Designing a nanobody against a staphylococcal tail fiber protein

An exposed helical leucine, flanked by charged side chains, sits at the heart of this site on a tail fiber domain-containing protein from Staphylococcus agnetis. Every structure here is computed, and so is every gain, loss or tie; nothing is measured.

Target: SQGIWTSSEKYKENIVEWNDNVLQKIKDTKLYEYDLISEKDTPNQRRHHGVIIERQTPKEWVVEDGVDQYEMTTWSLKAIQELLVNMELMDKRIKELEGLDNE

Starting nanobody: QVQLVESGGGSVQAGGSLRLSCAASGVITNVALLGWFRQAPGKQREFVAAIFVNPDLAYYADSVKGRFTITRDNAKNTMYLQMDSLKPEDTAVYYCNALQLVSPSEIVDYWGQGTQVTVSS

The two are predicted to dock like this:
């Protein structure tokens, strides 16, 4: 069947805001380019990009020998939010320096 | 009122080393960006170094890159600036700065009162 992502509150409990930081773990994650063994010598053979669960991949994404794509997507959103905060911090720093230059 | 306090300043010969420390007089939760600035007499205050808490990543002014190292001690909530290969042009009052993330959209800054660093020829 098609993948359906459960999102409704009615399927969830013990809900709290997610305040952990993920950006360092994202920074430490390695991405690879590779061939799939199953595509060797087929018309569909191509280069792929992704993670390798045995190599510097957050364990929270790992399910058996694969990955939870919904979790990875949510982490990517969280990382973008954390980057936006860092952009605000840098903007404050830049404005401080511009004020000093303008005297 | 919570303030940042610098320590470790002093006088040193050119080529020497100093280590500055920055600690808060009280508790500041959710510090997100820490930094060092300096100001020599008759000059504008200039950026020296900064370190993000998330991710753990440091940035340096070109004039100090390779000679200065900014670090944090999470257990002690203390920031350091290791200054090696000091030059007379590094002579200045050094200030530490912290940016507190009070909420996703509210950033509060804290400044220290400064510590003198003097580098003699």

Numbering runs sequentially along each chain, without an antibody scheme. That leucine is the target's L89, and all three of the nanobody's CDR loops reach it. Each design makes replacements in the template, the best nanobody so far.

Problem. What does D109->Q do in CDR3?

Solution. It is predicted to destabilize the complex. D109 forms a salt bridge with the target's K92, which neutral glutamine cannot do. That may explain the loss, though the new design cannot be placed reliably.

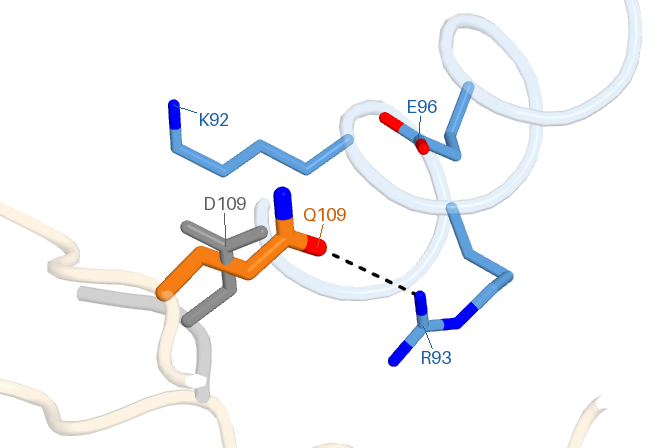
D109->Q near target K92, R93 and E96, with the old side chain gray, the new one orange and target residues blue. These views use one predicted model apiece and draw its polar contacts as dashes; some don't hold up in repeat predictions, and the text doesn't count them.

Problem. How does L57->Y in CDR2 fare with L101->F and D109->Y in CDR3?

Solution. Predicted binding is far weaker. In the template, L57 grazes target K27, L101 rests on V85 and D109 pairs with K92. Three aromatic rings add bulk and remove a charge, but the pose is uncertain and no single replacement can be blamed.

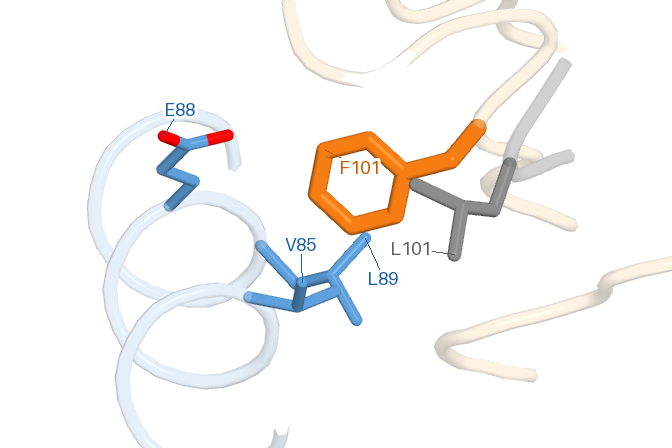
L101->F overlaid on the template's pose, near target V85, E88 and L89.

Problem. What follows from N54->R in CDR2?

Solution. The design scores far below the template. N54 touches target N21, hydrogen-bonds to E82 and uses its backbone to bond to N86. Arginine yields no dependable pose; perhaps it is too long for this spot.

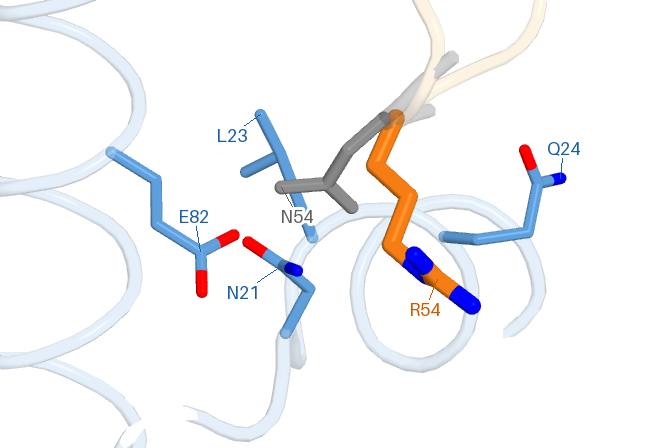
N54->R beside target N21, L23, Q24 and E82.

Problem. What about L99->N in CDR3?

Solution. Predicted binding is weaker. L99 lies against target L89 and K92, whose long stem is itself greasy. Polar asparagine probably suits that surface poorly, although its placement is unresolved.

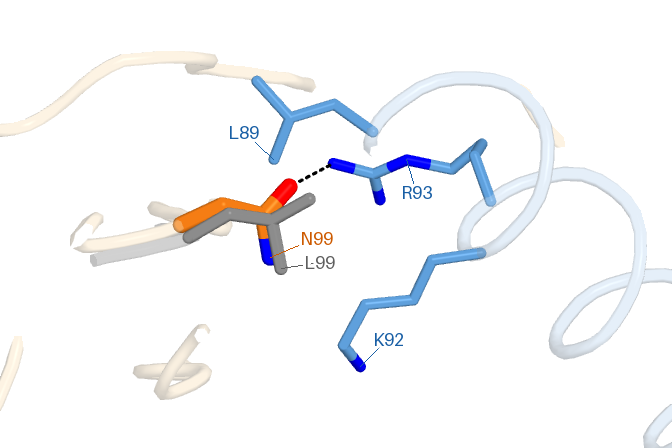
L99->N facing target L89, K92 and R93.

Problem. What happens with L33->V in CDR1 plus F52->Y and P55->R in CDR2?

Solution. They are predicted to destabilize the complex greatly. L33 covers target L89 and R93, F52 covers N86, L89 and M90, and P55 meets L23, Q24 and K27. All this nonpolar packing is altered at once, and without a trustworthy pose the causes stay entangled.

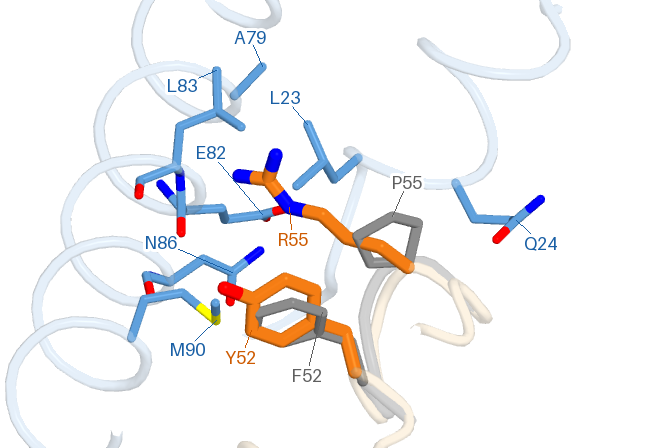
P55->R and F52->Y overlaid on the template's pose, near target L23, Q24, N86 and M90.

Problem. What does N30->S do in CDR1?

Solution. It is predicted to stabilize the complex, and this design becomes the template. N30 has no consistent partner, whereas the shorter serine hydrogen-bonds to target N21. The binder also seems to resettle: V31 gains target V85 and L99 gains R93, while A32 leaves L89.

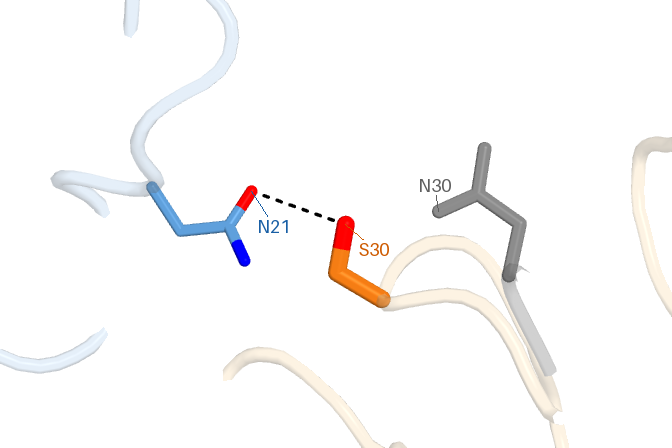
N30->S beside target N21, with the earlier binder overlaid on the new pose.

Problem. How does N54->L fare in CDR2?

Solution. Predicted binding is much weaker, and the pose becomes unclear. Leucine is close to asparagine in size but has no amide to offer near target N21, E82 and N86. Taken with arginine, this suggests the position needs to be both compact and polar.

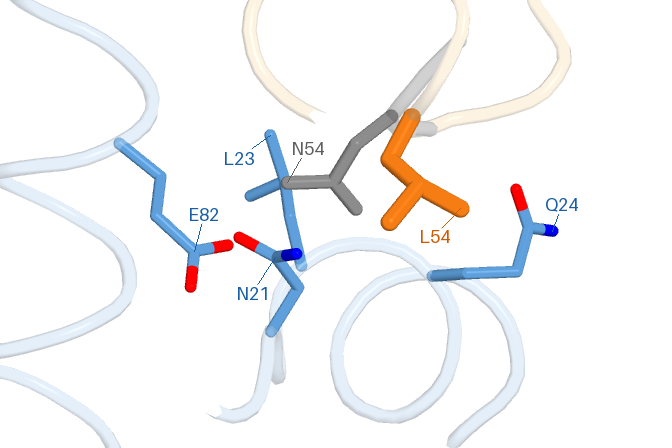
N54->L beside target N21, L23, Q24 and E82.

Problem. What comes of N97->H, L99->Y and L101->I together in CDR3?

Solution. The design scores far below the template. H97 keeps the hydrogen bond to target R93. Y99 keeps leucine's contacts and adds bonds to E96 and the K92 backbone, while I101 touches L89 as well as V85. Elsewhere, however, the binder's S30 loses N21 and framework F37 loses L97. Local gains may come at the expense of the wider fit.

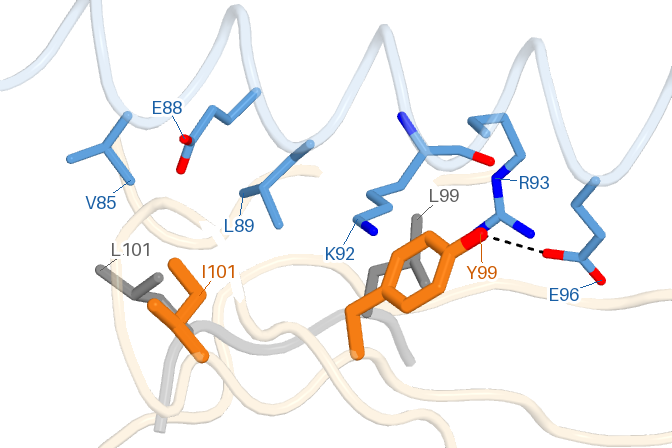
L99->Y and L101->I among target V85, L89, K92 and E96.

Problem. What is the effect of V31->K in CDR1?

Solution. Predicted binding is stronger, and the template now carries K31. Valine and lysine both lean on target V85, so the contacts do not explain the gain.

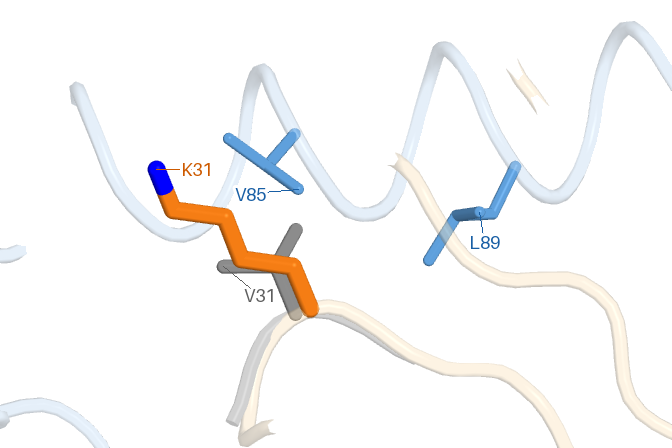
V31->K near target V85 and L89.

Problem. And L101->K in CDR3?

Solution. It scores level with the template, which stays. Lysine retains leucine's contact with target V85 and adds a salt bridge to E88. An exposed ion pair may barely repay the cost of shedding water.

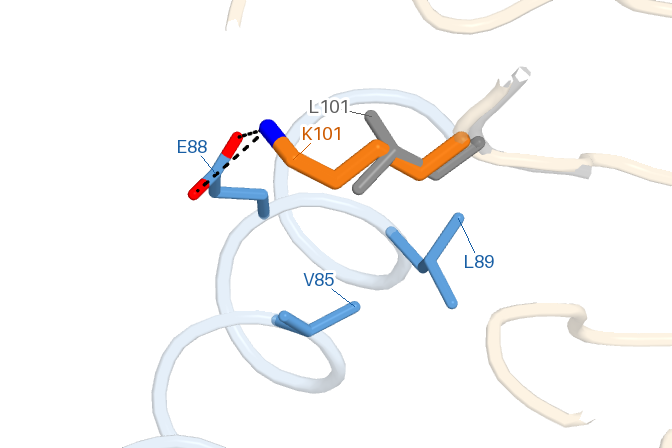
L101->K near target V85, E88 and L89.

Problem. What does D109->Q do in the present template?

Solution. Predicted binding hardly changes, and D109 stays. The aspartate now sits near the like charge of target E96 instead of pairing with K92. Glutamine hydrogen-bonds to R93 and E96. With no salt bridge left to lose, the same replacement plausibly costs less than before.

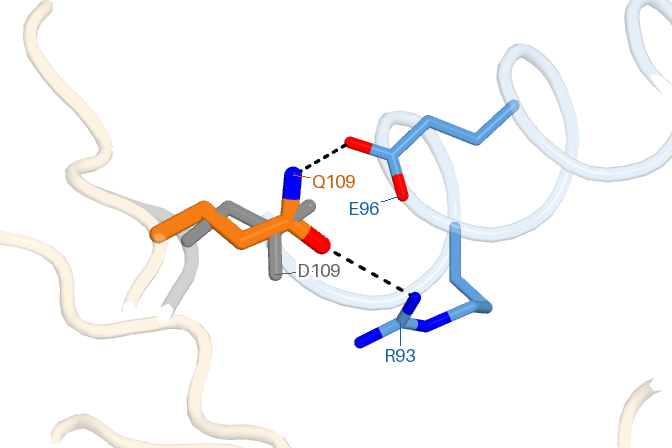
D109->Q near target R93 and E96.

Problem. How does Q100->E fare in CDR3?

Solution. The predicted effect is neutral, so it is not kept. Either side chain only brushes target L89, and the added charge finds no partner.

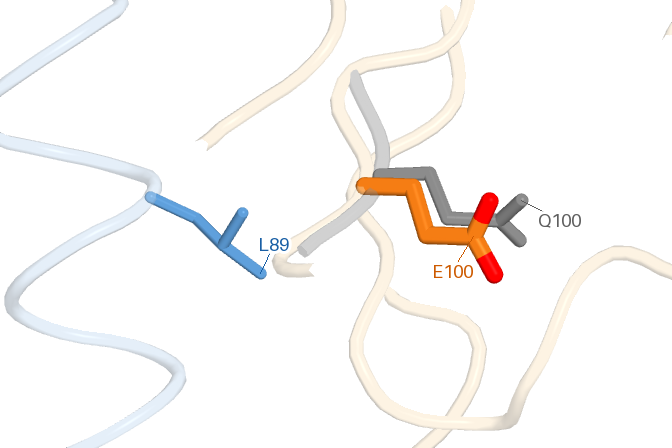
Q100->E near target L89.

Problem. What about F52->Y and L57->N in CDR2, with L101->I in CDR3?

Solution. The design scores alongside the template and does not displace it. Y52 preserves the ring's contacts and bonds to the backbone of target N86, N57 bonds to K27, and I101 trades V85 for E88 and L89. The binder's L33 gains M90 and D56 pairs with K27, while I107 loses L89. Extra hydrogen bonds need not mean a net gain.

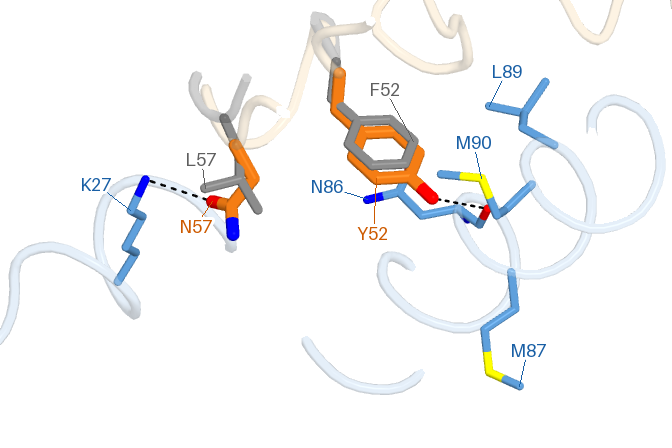
F52->Y and L57->N near target K27, N86, L89 and M90.

Problem. What does D56->S do in CDR2?

Solution. Predicted binding is about the same, and D56 remains. Its hydrogen bond to target Q24 comes from the backbone, which serine supplies equally well.

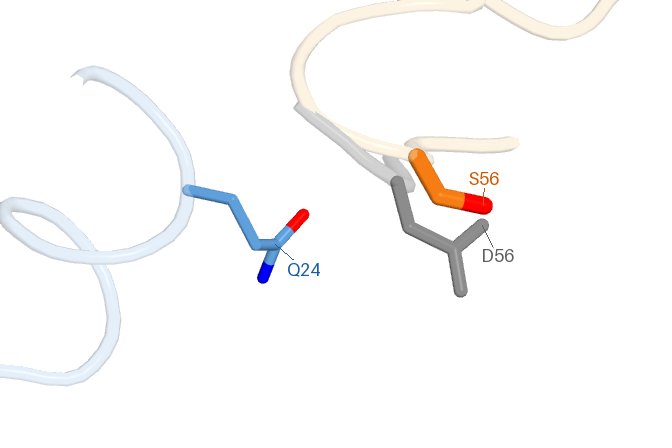
D56->S beside target Q24.

Problem. What happens with P55->V and L57->I in CDR2, plus L101->K in CDR3?

Solution. They are predicted to stabilize the complex, and all three enter the template. V55 keeps proline's contacts with target L23, Q24 and K27, I57 settles against K27, and K101 lies along V85 and E88, forming a salt bridge with the latter. The binder's Y59 gains M90. N54 gives up N21 and E82 and bonds to N86 through its side chain instead of its backbone, so its original contacts appear exchangeable. Since L101->K alone is neutral, the CDR2 pair may matter, but no design isolates it.

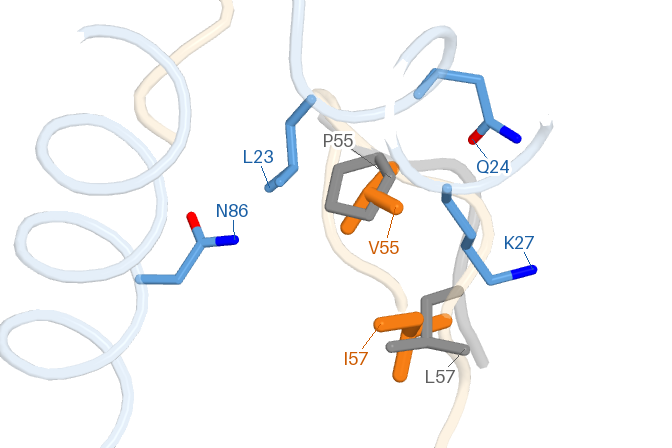
P55->V and L57->I near target L23, Q24, K27 and N86.

Problem. How does L99->M fare in CDR3?

Solution. It ties with the template, so leucine stays. Methionine, also nonpolar, covers the same target L89, K92 and R93. Meanwhile the binder's D109 gains a salt bridge to R93 and K101 slips off V85.

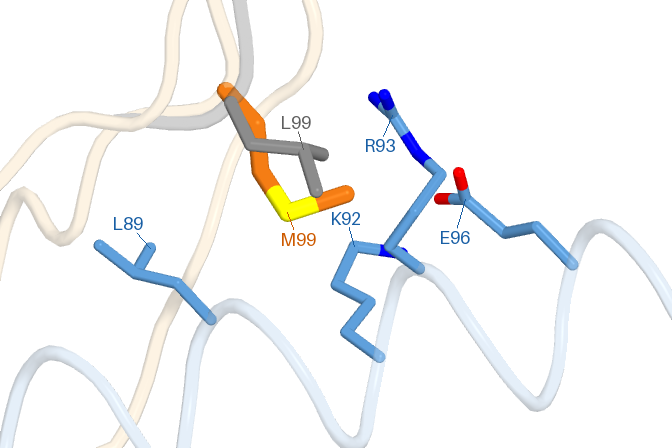
L99->M near target L89, K92, R93 and E96.

Problem. What follows from V55->T in CDR2?

Solution. Predicted binding is weaker. Threonine swaps a methyl for a hydroxyl, keeping target L23 and K27 but losing Q24. The binder's D56 backbone bond to Q24, S30 bond to N21 and Y59 contact with M90 also go. New contacts from S30 and N54 to N21, and from F52 to L89, apparently fail to compensate. This patch seems to prefer a nonpolar partner.

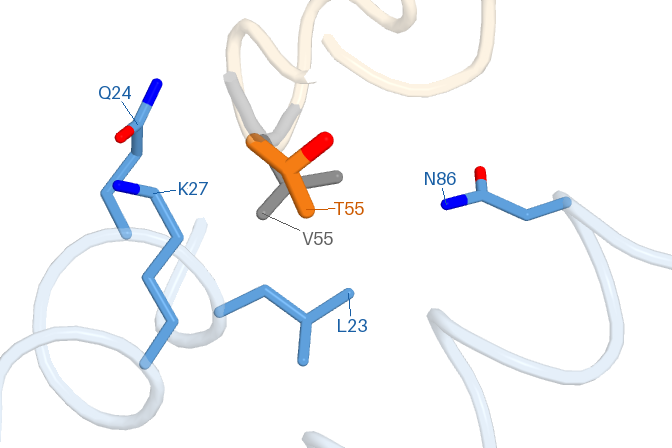
V55->T near target L23, Q24, K27 and N86.

Problem. What does D109->K do in CDR3?

Solution. Predicted binding is essentially unchanged, and the template stands. Lysine turns a repulsion with target E96 into a salt bridge, but this position seems to contribute little in the present pose.

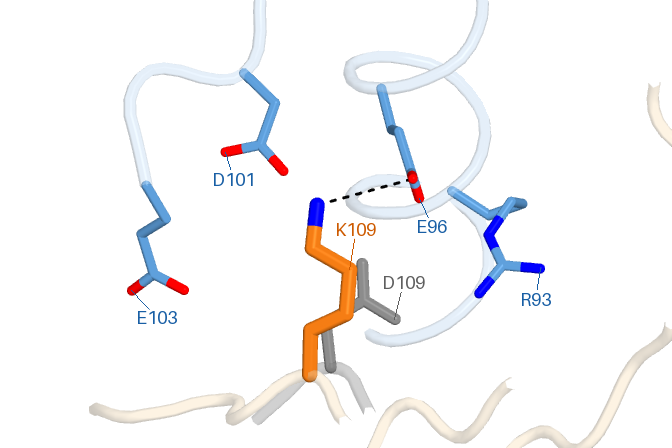
D109->K near target R93, E96, D101 and E103.

The best design carries N30->S, V31->K, P55->V, L57->I and L101->K. It scores far above the starting nanobody, with a confidently predicted interface.

Final nanobody: QVQLVESGGGSVQAGGSLRLSCAASGVITSKALLGWFRQAPGKQREFVAAIFVNVDIAYYADSVKGRFTITRDNAKNTMYLQMDSLKPEDTAVYYCNALQKVSPSEIVDYWGQGTQVTVSS

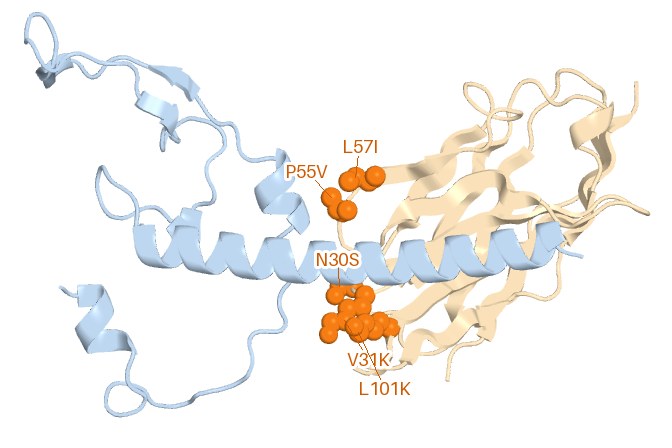
The final complex, with the target pale blue, the binder pale orange and the replaced side chains as orange spheres.

The predictions favor nonpolar cover along the target's helical face. Binder L33, F52, Y59, L99 and I107 share the stretch around L89, M90 and K92, with methionine also acceptable at 99. Framework F37 covers R93 and L97, while N97 and Q44 hydrogen-bond to R93 and the L100 backbone; their individual worth is not isolated.

Toward target N21, L23 and K27, the predictions favor serine at binder position 30, asparagine at 54 and a compact nonpolar residue at 55, with isoleucine at 57 in the best combination. Lysine is favored at 31, over target V85. They disfavor arginine or leucine at 54, threonine at 55, asparagine at 99 and the aromatic-rich CDR3 combinations tried. New salt bridges from 101 or 109 bring no predicted gain alone, so each added contact is best judged by what happens across the whole interface.